Interviewer: The target is a DUF3253 domain-containing protein from a Planctomycetaceae bacterium: MQASDTLTPQLRDHCTQVLEAYLIRDAASRSASPDYSGWLDRITRMDGLTARDLTSAHGFLIAEGLLRFEITGRSVGLQYQVSTLGRDMLRKANATSEEDEPDARTDVEEPDTRSAA

The starting nanobody, numbered sequentially, is: QVQLVESGGGLVQPRGSLRLSCAASGFTISIYLMSWYRQAPGKEREMVSTINFGGNPLNYSDSVKGRFTISRDNAKNTVYLHMNSLKPEDTAVYYCNAIGDADFPWGQGTQVTVSS

Designer: Every structure and binding effect here is computed, and none is measured.

Interviewer: Is Phe53→Tyr/Ile99→Leu/Asp101→Pro in the binder predicted to be favourable or unfavourable?

Designer: Very unfavourable. No reliable complex emerges. Originally, Phe53 in CDR2 rests on target Asn94, while in CDR3 Ile99 covers target Leu23, Ile24 and Ala27, and Asp101 forms a salt bridge with target Arg91. Proline cannot keep that bridge, which may contribute. The starting design remains the template.

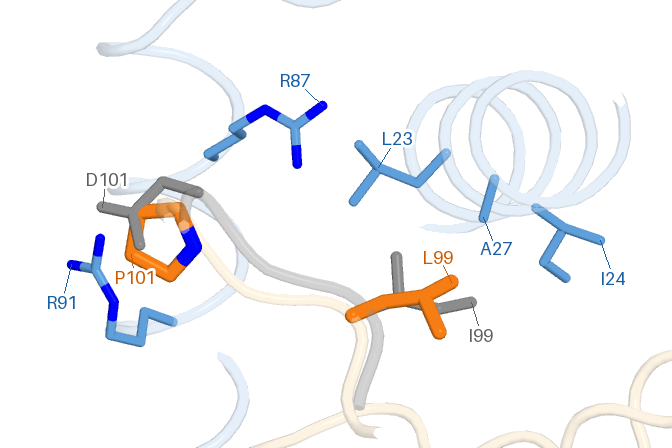
Asp101→Pro/Ile99→Leu near target Ile24 and Arg91, with old side chains gray, new ones orange and target residues blue. The close-ups each come from a single predicted structure, whose polar contacts are dashed; the text counts only contacts that most of the models share.

Interviewer: Would Phe53→Asn/Gly54→Arg/Ile99→Leu be a gain or a loss?

Designer: A predicted gain, and this becomes the template. Asn53 still meets target Asn94, Arg54 brushes target Ser97, and Leu99 keeps target Ile24 and Ala27 but loses Leu23. The binder shifts, bringing its Tyr32 against target Arg91 and adding a backbone hydrogen bond between its Arg45 and target Ser31. Those additions may explain the gain.

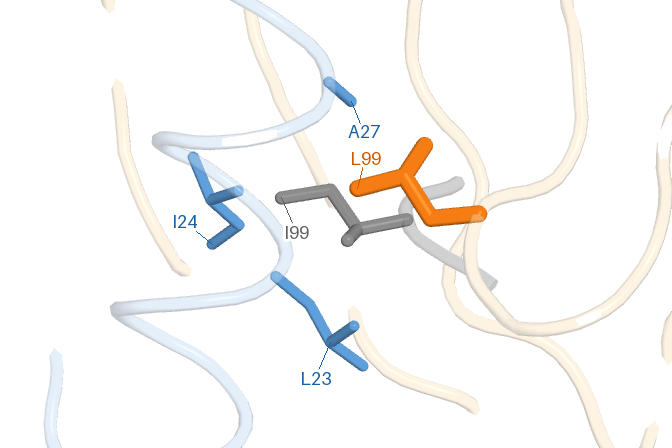
Ile99→Leu beside target Leu23, Ile24 and Ala27.

Interviewer: Might the Asn56→Thr/Ala102→Asp variant be expected to bind more poorly?

Designer: No, it should bind better, and both substitutions carry forward. Position 56 in CDR2 makes no lasting contact either way. In CDR3, Asp102 reaches target Arg114, which alanine does not, but also sits near the like-charged target Asp112. The pose moves and binder Ile31 leaves target Arg91. These mixed changes don't clearly explain the gain.

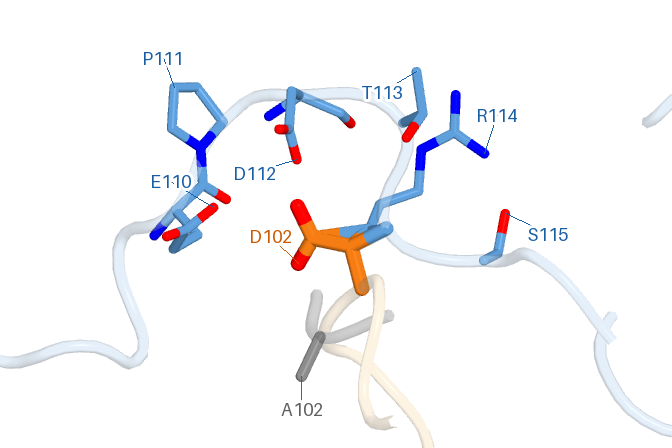
Ala102→Asp near target Asp112 and Arg114, with the old binder laid onto the new pose.

Interviewer: Will Ile31→Trp/Leu58→His/Gly100→Phe let the binder engage more strongly?

Designer: No, far less strongly, by prediction. In CDR1, Ile31 lies against target Asn94 and Ala95, with a backbone hydrogen bond to Asn94. Tryptophan loses Asn94 and reaches target Glu99 and Glu101. His58 gives up leucine's contacts with target Glu20 and Ile24. Phe100 finds target Leu23 and Leu90, but the added bulk may push the binder out of position.

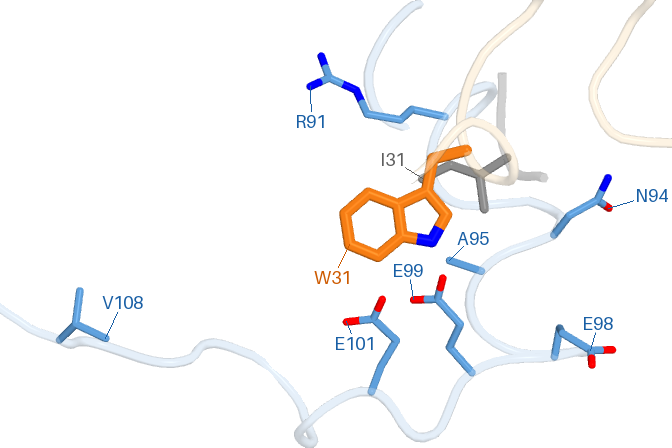
Ile31→Trp near target Asn94, Ala95, Glu99 and Glu101.

Interviewer: Is the binder improved by Gly26→Pro/Ile31→Leu/Thr50→Gln/Asp102→Asn?

Designer: It appears not. Predicted binding worsens greatly, with no dependable pose. Gly26 has no target contact to lose, though proline could strain CDR1. Thr50 in CDR2 sits against target Ile24, where a longer polar chain may fit badly. The contacts of binder Ile31 and Asp102 are also at stake, so the cause is unresolved.

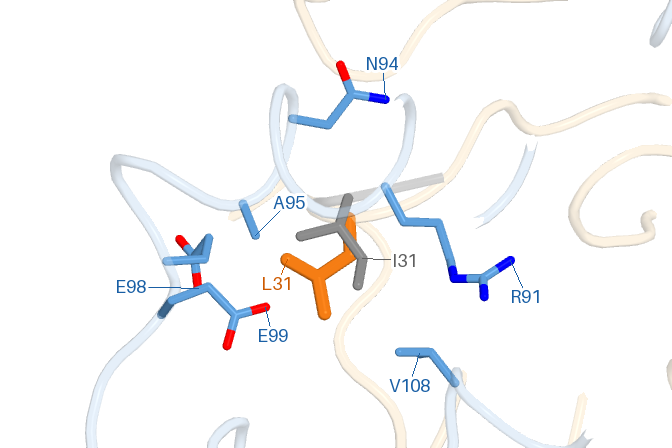
Ile31→Leu laid onto the template's pose, near target Asn94 and Ala95.

Interviewer: Does Tyr32→Phe/Asp103→Pro look favourable or unfavourable?

Designer: Strongly unfavourable in the model. Without its hydroxyl, the ring at 32 only skims target Arg91. Pro103 drops aspartate's faint contacts with target residues 114 to 116 and may reshape CDR3. As the pose shifts, framework Met47 of the binder also loses target Ile24.

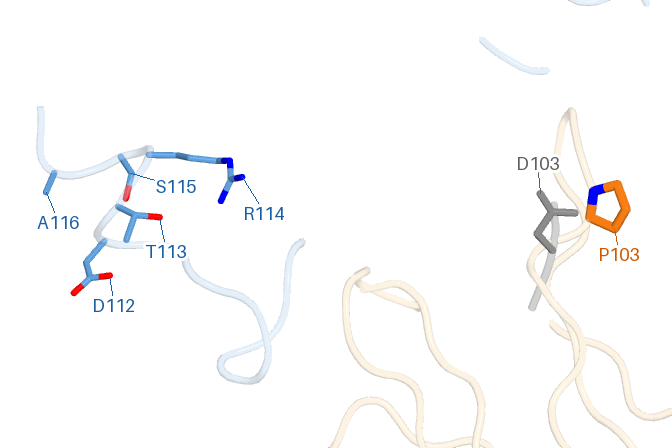
Asp103→Pro near target Arg114, Ser115 and Ala116.

Interviewer: Would Ile31→Leu/Leu33→Gly be a gain or a loss?

Designer: A large predicted loss. Leu31 keeps the backbone bond to target Asn94 but packs only against Ala95. Glycine removes the CDR1 side chain covering target Glu20 and Ile24, probably leaving a hollow. The binder moves, and its Leu99 loses target Ala27. A new hydrogen bond from binder Asn53 to target Ser97 does not compensate.

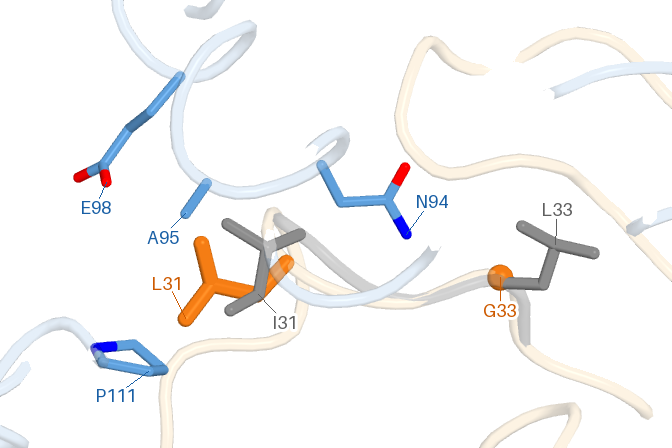
Ile31→Leu/Leu33→Gly near target Asn94 and Ala95, with the old binder laid onto the new pose.

Interviewer: Might Thr50→Ser/Asn53→Arg/Asp102→Tyr weaken binding?

Designer: Yes, much poorer binding is expected. Ser50 retains target Ile24, and Arg53 keeps target Asn94 while adding a hydrogen bond to the backbone of target Leu90. But Tyr102 loses target Arg114, and in the altered pose binder Ile31 loses both its bond to target Asn94 and its contact with Ala95. That displacement may outweigh the new bond.

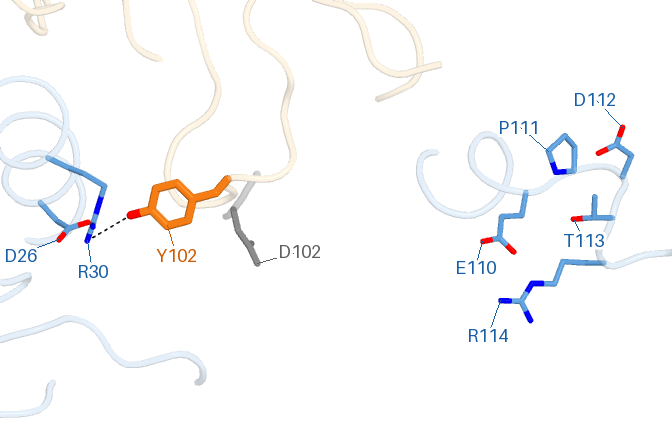
Asp102→Tyr near target Asp112 and Arg114.

Interviewer: Will Leu58→Phe/Asn59→Met/Asp103→Glu/Phe104→Tyr strengthen engagement?

Designer: No, it is predicted to be far weaker, and the binder finds no convincing placement. Leu58 and Asn59 both adjoin target Ile24, so enlarging them together might crowd that spot. Binder residues 103 and 104 only graze the target's tail in the template. Without a pose, crowding remains a guess.

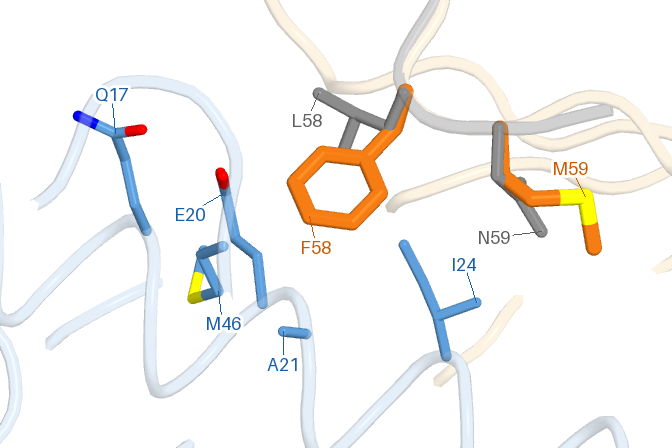
Leu58→Phe/Asn59→Met near target Glu20 and Ile24.

Interviewer: Is the binder improved by Asp102→Asn/Phe104→Val?

Designer: It appears not. Predicted binding hardly changes, so the template stays. The pose shifts and both positions let go of target Arg114, while Asn102 also removes the like-charge pairing with target Asp112. Either these effects cancel or the tail contributes little.

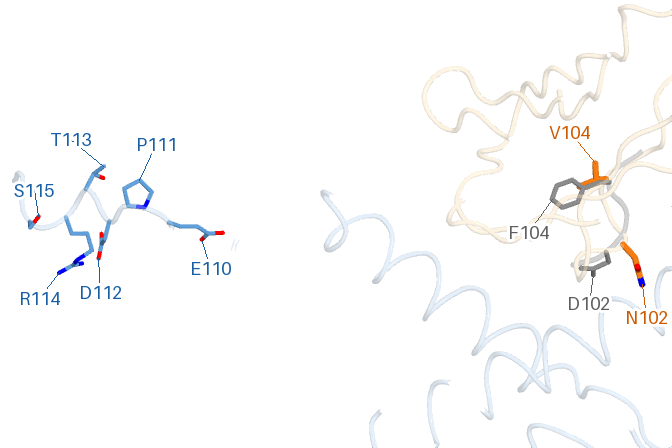
Asp102→Asn/Phe104→Val near target Asp112 and Arg114.

Interviewer: Is Leu33→Gly/Gly100→Tyr favourable or unfavourable?

Designer: Very unfavourable, according to the prediction. Where Gly100 just grazes target Arg87, tyrosine contacts target Leu23, Leu90 and Arg91, with a hydrogen bond to Glu20 and a backbone one to Arg91. Yet Gly33 abandons target Glu20 and Ile24, and the shifted binder's Ile31 comes away from target Asn94 and Ala95. A well-connected new residue apparently cannot repay those losses.

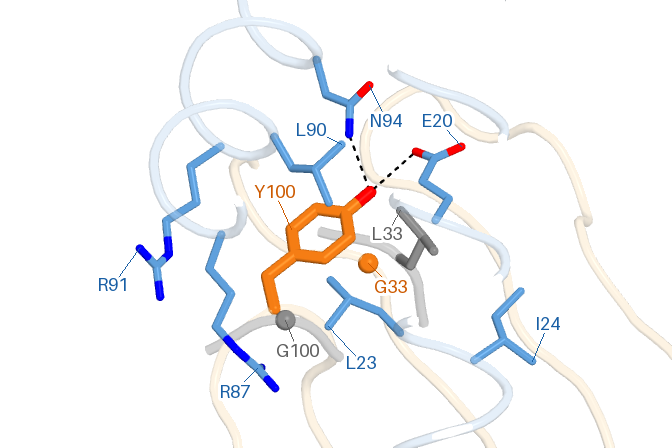
Gly100→Tyr/Leu33→Gly among target Glu20, Leu23, Ile24, Leu90 and Arg91.

Interviewer: Would Asn52→Gln/Asn59→Ser/Gly100→Arg/Asp102→Asn be a gain or a loss?

Designer: A large computed loss. In CDR2, Gln52 turns a faint contact with target Glu20 into a hydrogen bond, but Ser59 nearly loses target Ile24. Asn102 leaves target Arg114. Arg100 brings positive charge close to target Arg30 and Arg87, so repulsion may help drive the change in pose.

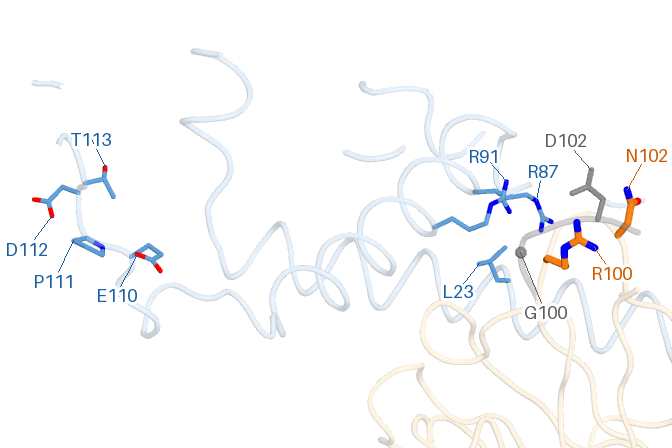
Gly100→Arg/Asp102→Asn near target Arg87, Arg91 and Asp112.

Interviewer: Might the Thr28→Ser/Ile31→Val/Asn53→Ala/Leu99→Ile variant bind more poorly?

Designer: No, it should bind better, and it becomes the template. The smaller Val31 keeps target Asn94 and Ala95, including the backbone bond, and adds Arg91. Ala53 still reaches target Asn94, Ile99 regains target Leu23, and Ser28 stays clear of the interface. In the adjusted pose, binder Gly100 makes backbone hydrogen bonds to target Arg87 and Arg91. Compact side chains seem to allow closer seating, though no single substitution can be credited.

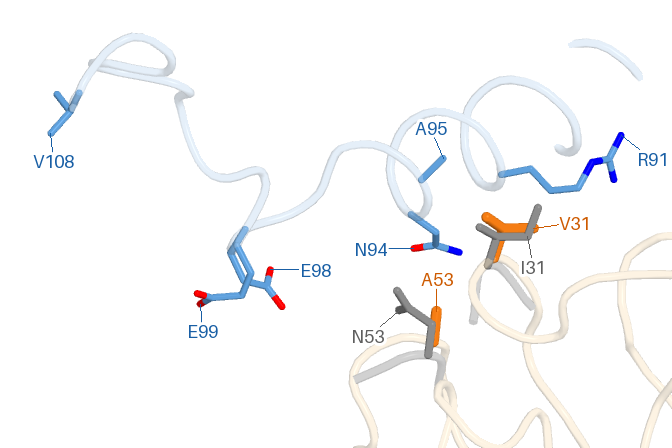
Ile31→Val/Asn53→Ala beside target Arg91, Asn94 and Ala95.

Interviewer: Will Leu33→Gly/Ile99→Gln/Gly100→Ala let it engage more strongly?

Designer: No, far less strongly in the prediction, which yields no trustworthy complex. Leu33 and Ile99 both cover target Ile24. Removing one side chain and making the other polar probably dismantles that hydrophobic contact. Alanine might also disturb Gly100's backbone bonds to the target arginines.

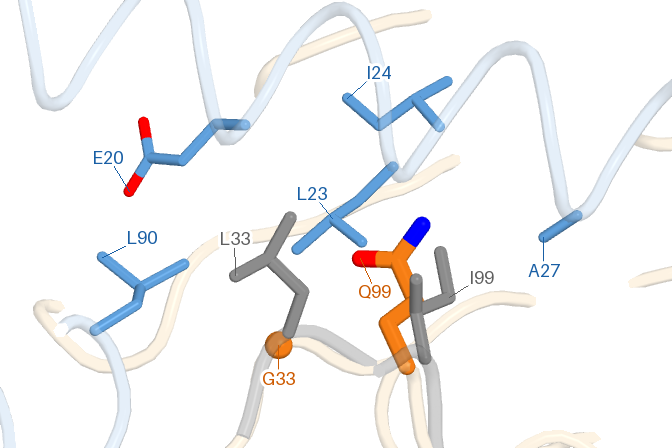
Ile99→Gln/Leu33→Gly laid onto the template's pose, near target Leu23, Ile24 and Ala27.

Interviewer: Is the binder improved by Val31→Ile/Ala53→Phe/Ile99→Leu/Asp102→Pro?

Designer: It appears not, as predicted binding falls sharply. Phe53 still meets target Asn94, and Pro102 finds target Arg30 where aspartate now has no partner. But Ile31 only skims valine's three partners, Leu99 loses target Leu23, and binder Leu33 slips off target Ile24. Ile31, Phe53 and Leu99 each occur in earlier templates, so the combination or the proline may be responsible.

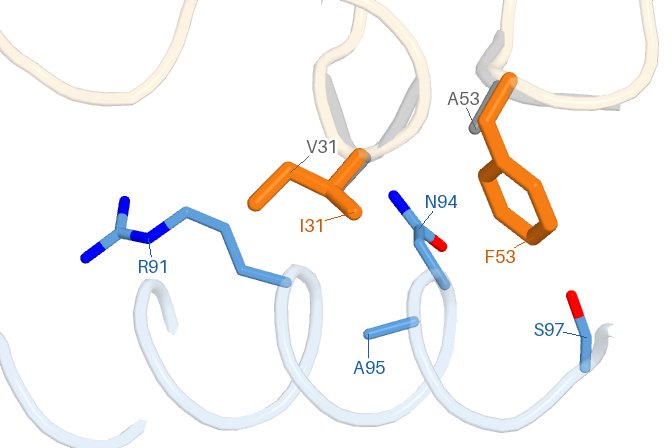
Val31→Ile/Ala53→Phe near target Arg91, Asn94 and Ala95, with the old binder laid onto the new pose.

Interviewer: Does Val31→Ile/Tyr32→Phe/Leu58→Ile look favourable or unfavourable?

Designer: Unfavourable in the model, though less severely. Ile31 keeps all of valine's contacts, and Phe32 still lies against target Arg91. Ile58 holds target Ile24 but loses Glu20. Such small differences don't fully explain the decline.

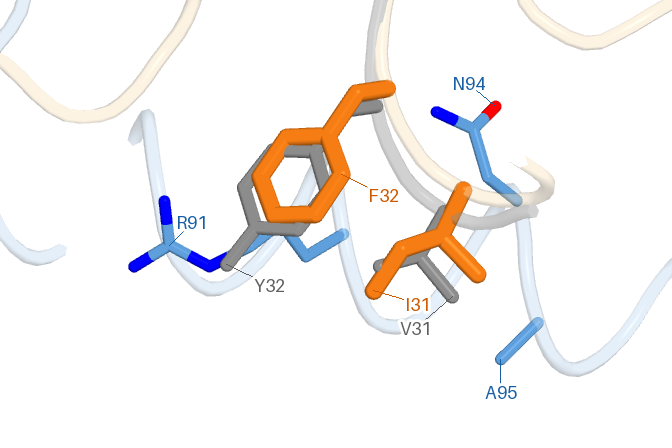
Val31→Ile/Tyr32→Phe beside target Arg91, Asn94 and Ala95.

Interviewer: Would Leu58→Gln/Gly100→Ser/Asp102→Asn be a gain or a loss?

Designer: Neither, by prediction, and the template stays. Gln58 keeps target Ile24 but not Glu20, Ser100 loses the backbone bonds to target Arg87 and Arg91, and position 102 remains free. Binder Glu44 leaves target Ala32. New contacts of binder Leu33 with target Leu23, and binder Asp101 with target Arg87, may offset these losses.

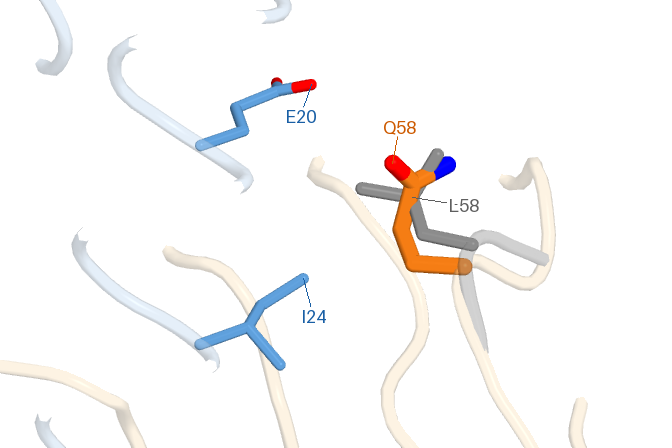
Leu58→Gln beside target Glu20 and Ile24.

Interviewer: Might Tyr32→Phe/Arg54→Phe/Gly100→Arg/Asp101→Arg weaken binding?

Designer: Yes, far poorer binding is expected. Phe32 keeps target Arg91, and Phe54 trades a slight touch on target Glu98 for Asn94. Arg100 retains only the backbone bond to target Arg87, while Arg101 moves to target Thr84 and Asp88. Two added positive charges near the target's arginines may displace the binder, whose Leu33 and Ile99 both lose target Ile24.

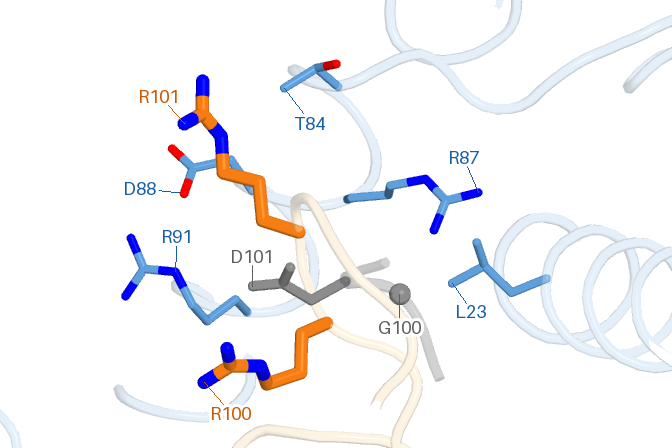
Asp101→Arg/Gly100→Arg near target Thr84, Arg87, Asp88 and Arg91.

Interviewer: Which design is best overall?

Designer: The template carrying Thr28→Ser/Ile31→Val/Phe53→Ala/Gly54→Arg/Asn56→Thr/Ala102→Asp relative to the start. It is predicted to bind far better, with a confidently modelled interface: QVQLVESGGGLVQPRGSLRLSCAASGFSISVYLMSWYRQAPGKEREMVSTINARGTPLNYSDSVKGRFTISRDNAKNTVYLHMNSLKPEDTAVYYCNAIGDDDFPWGQGTQVTVSS

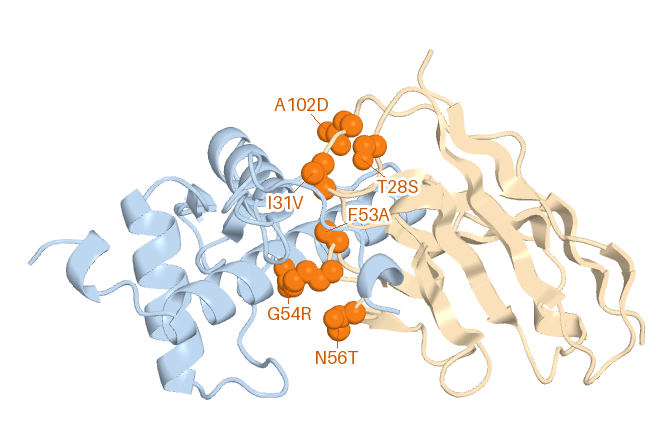
The final complex, with the target pale blue, the binder pale orange and side chains that differ from the start as orange spheres.

Interviewer: What does this target want from a binder?

Designer: The predictions favour hydrophobic cover for the helical patch around target Leu23, Ile24 and Ala27, supplied by binder Leu33, Met47, Thr50, Leu58 and Ile99. Framework Tyr37, Glu44 and Arg45 extend that contact to target Ser31 and Ala32.

Against target Arg87 to Ala95, they favour compact residues at binder positions 31, 53 and 100, here valine, alanine and glycine, along with tyrosine at 32. Contacts with the target's tail seem dispensable.

They disfavour designs with glycine at 33, phenylalanine at 32, bulky or positive residues at 100, or proline in CDR3. Those substitutions always come with others, so each warning is an inference. Throughout, a new hydrogen bond seldom makes up for losing hold of target Ile24 or Asn94.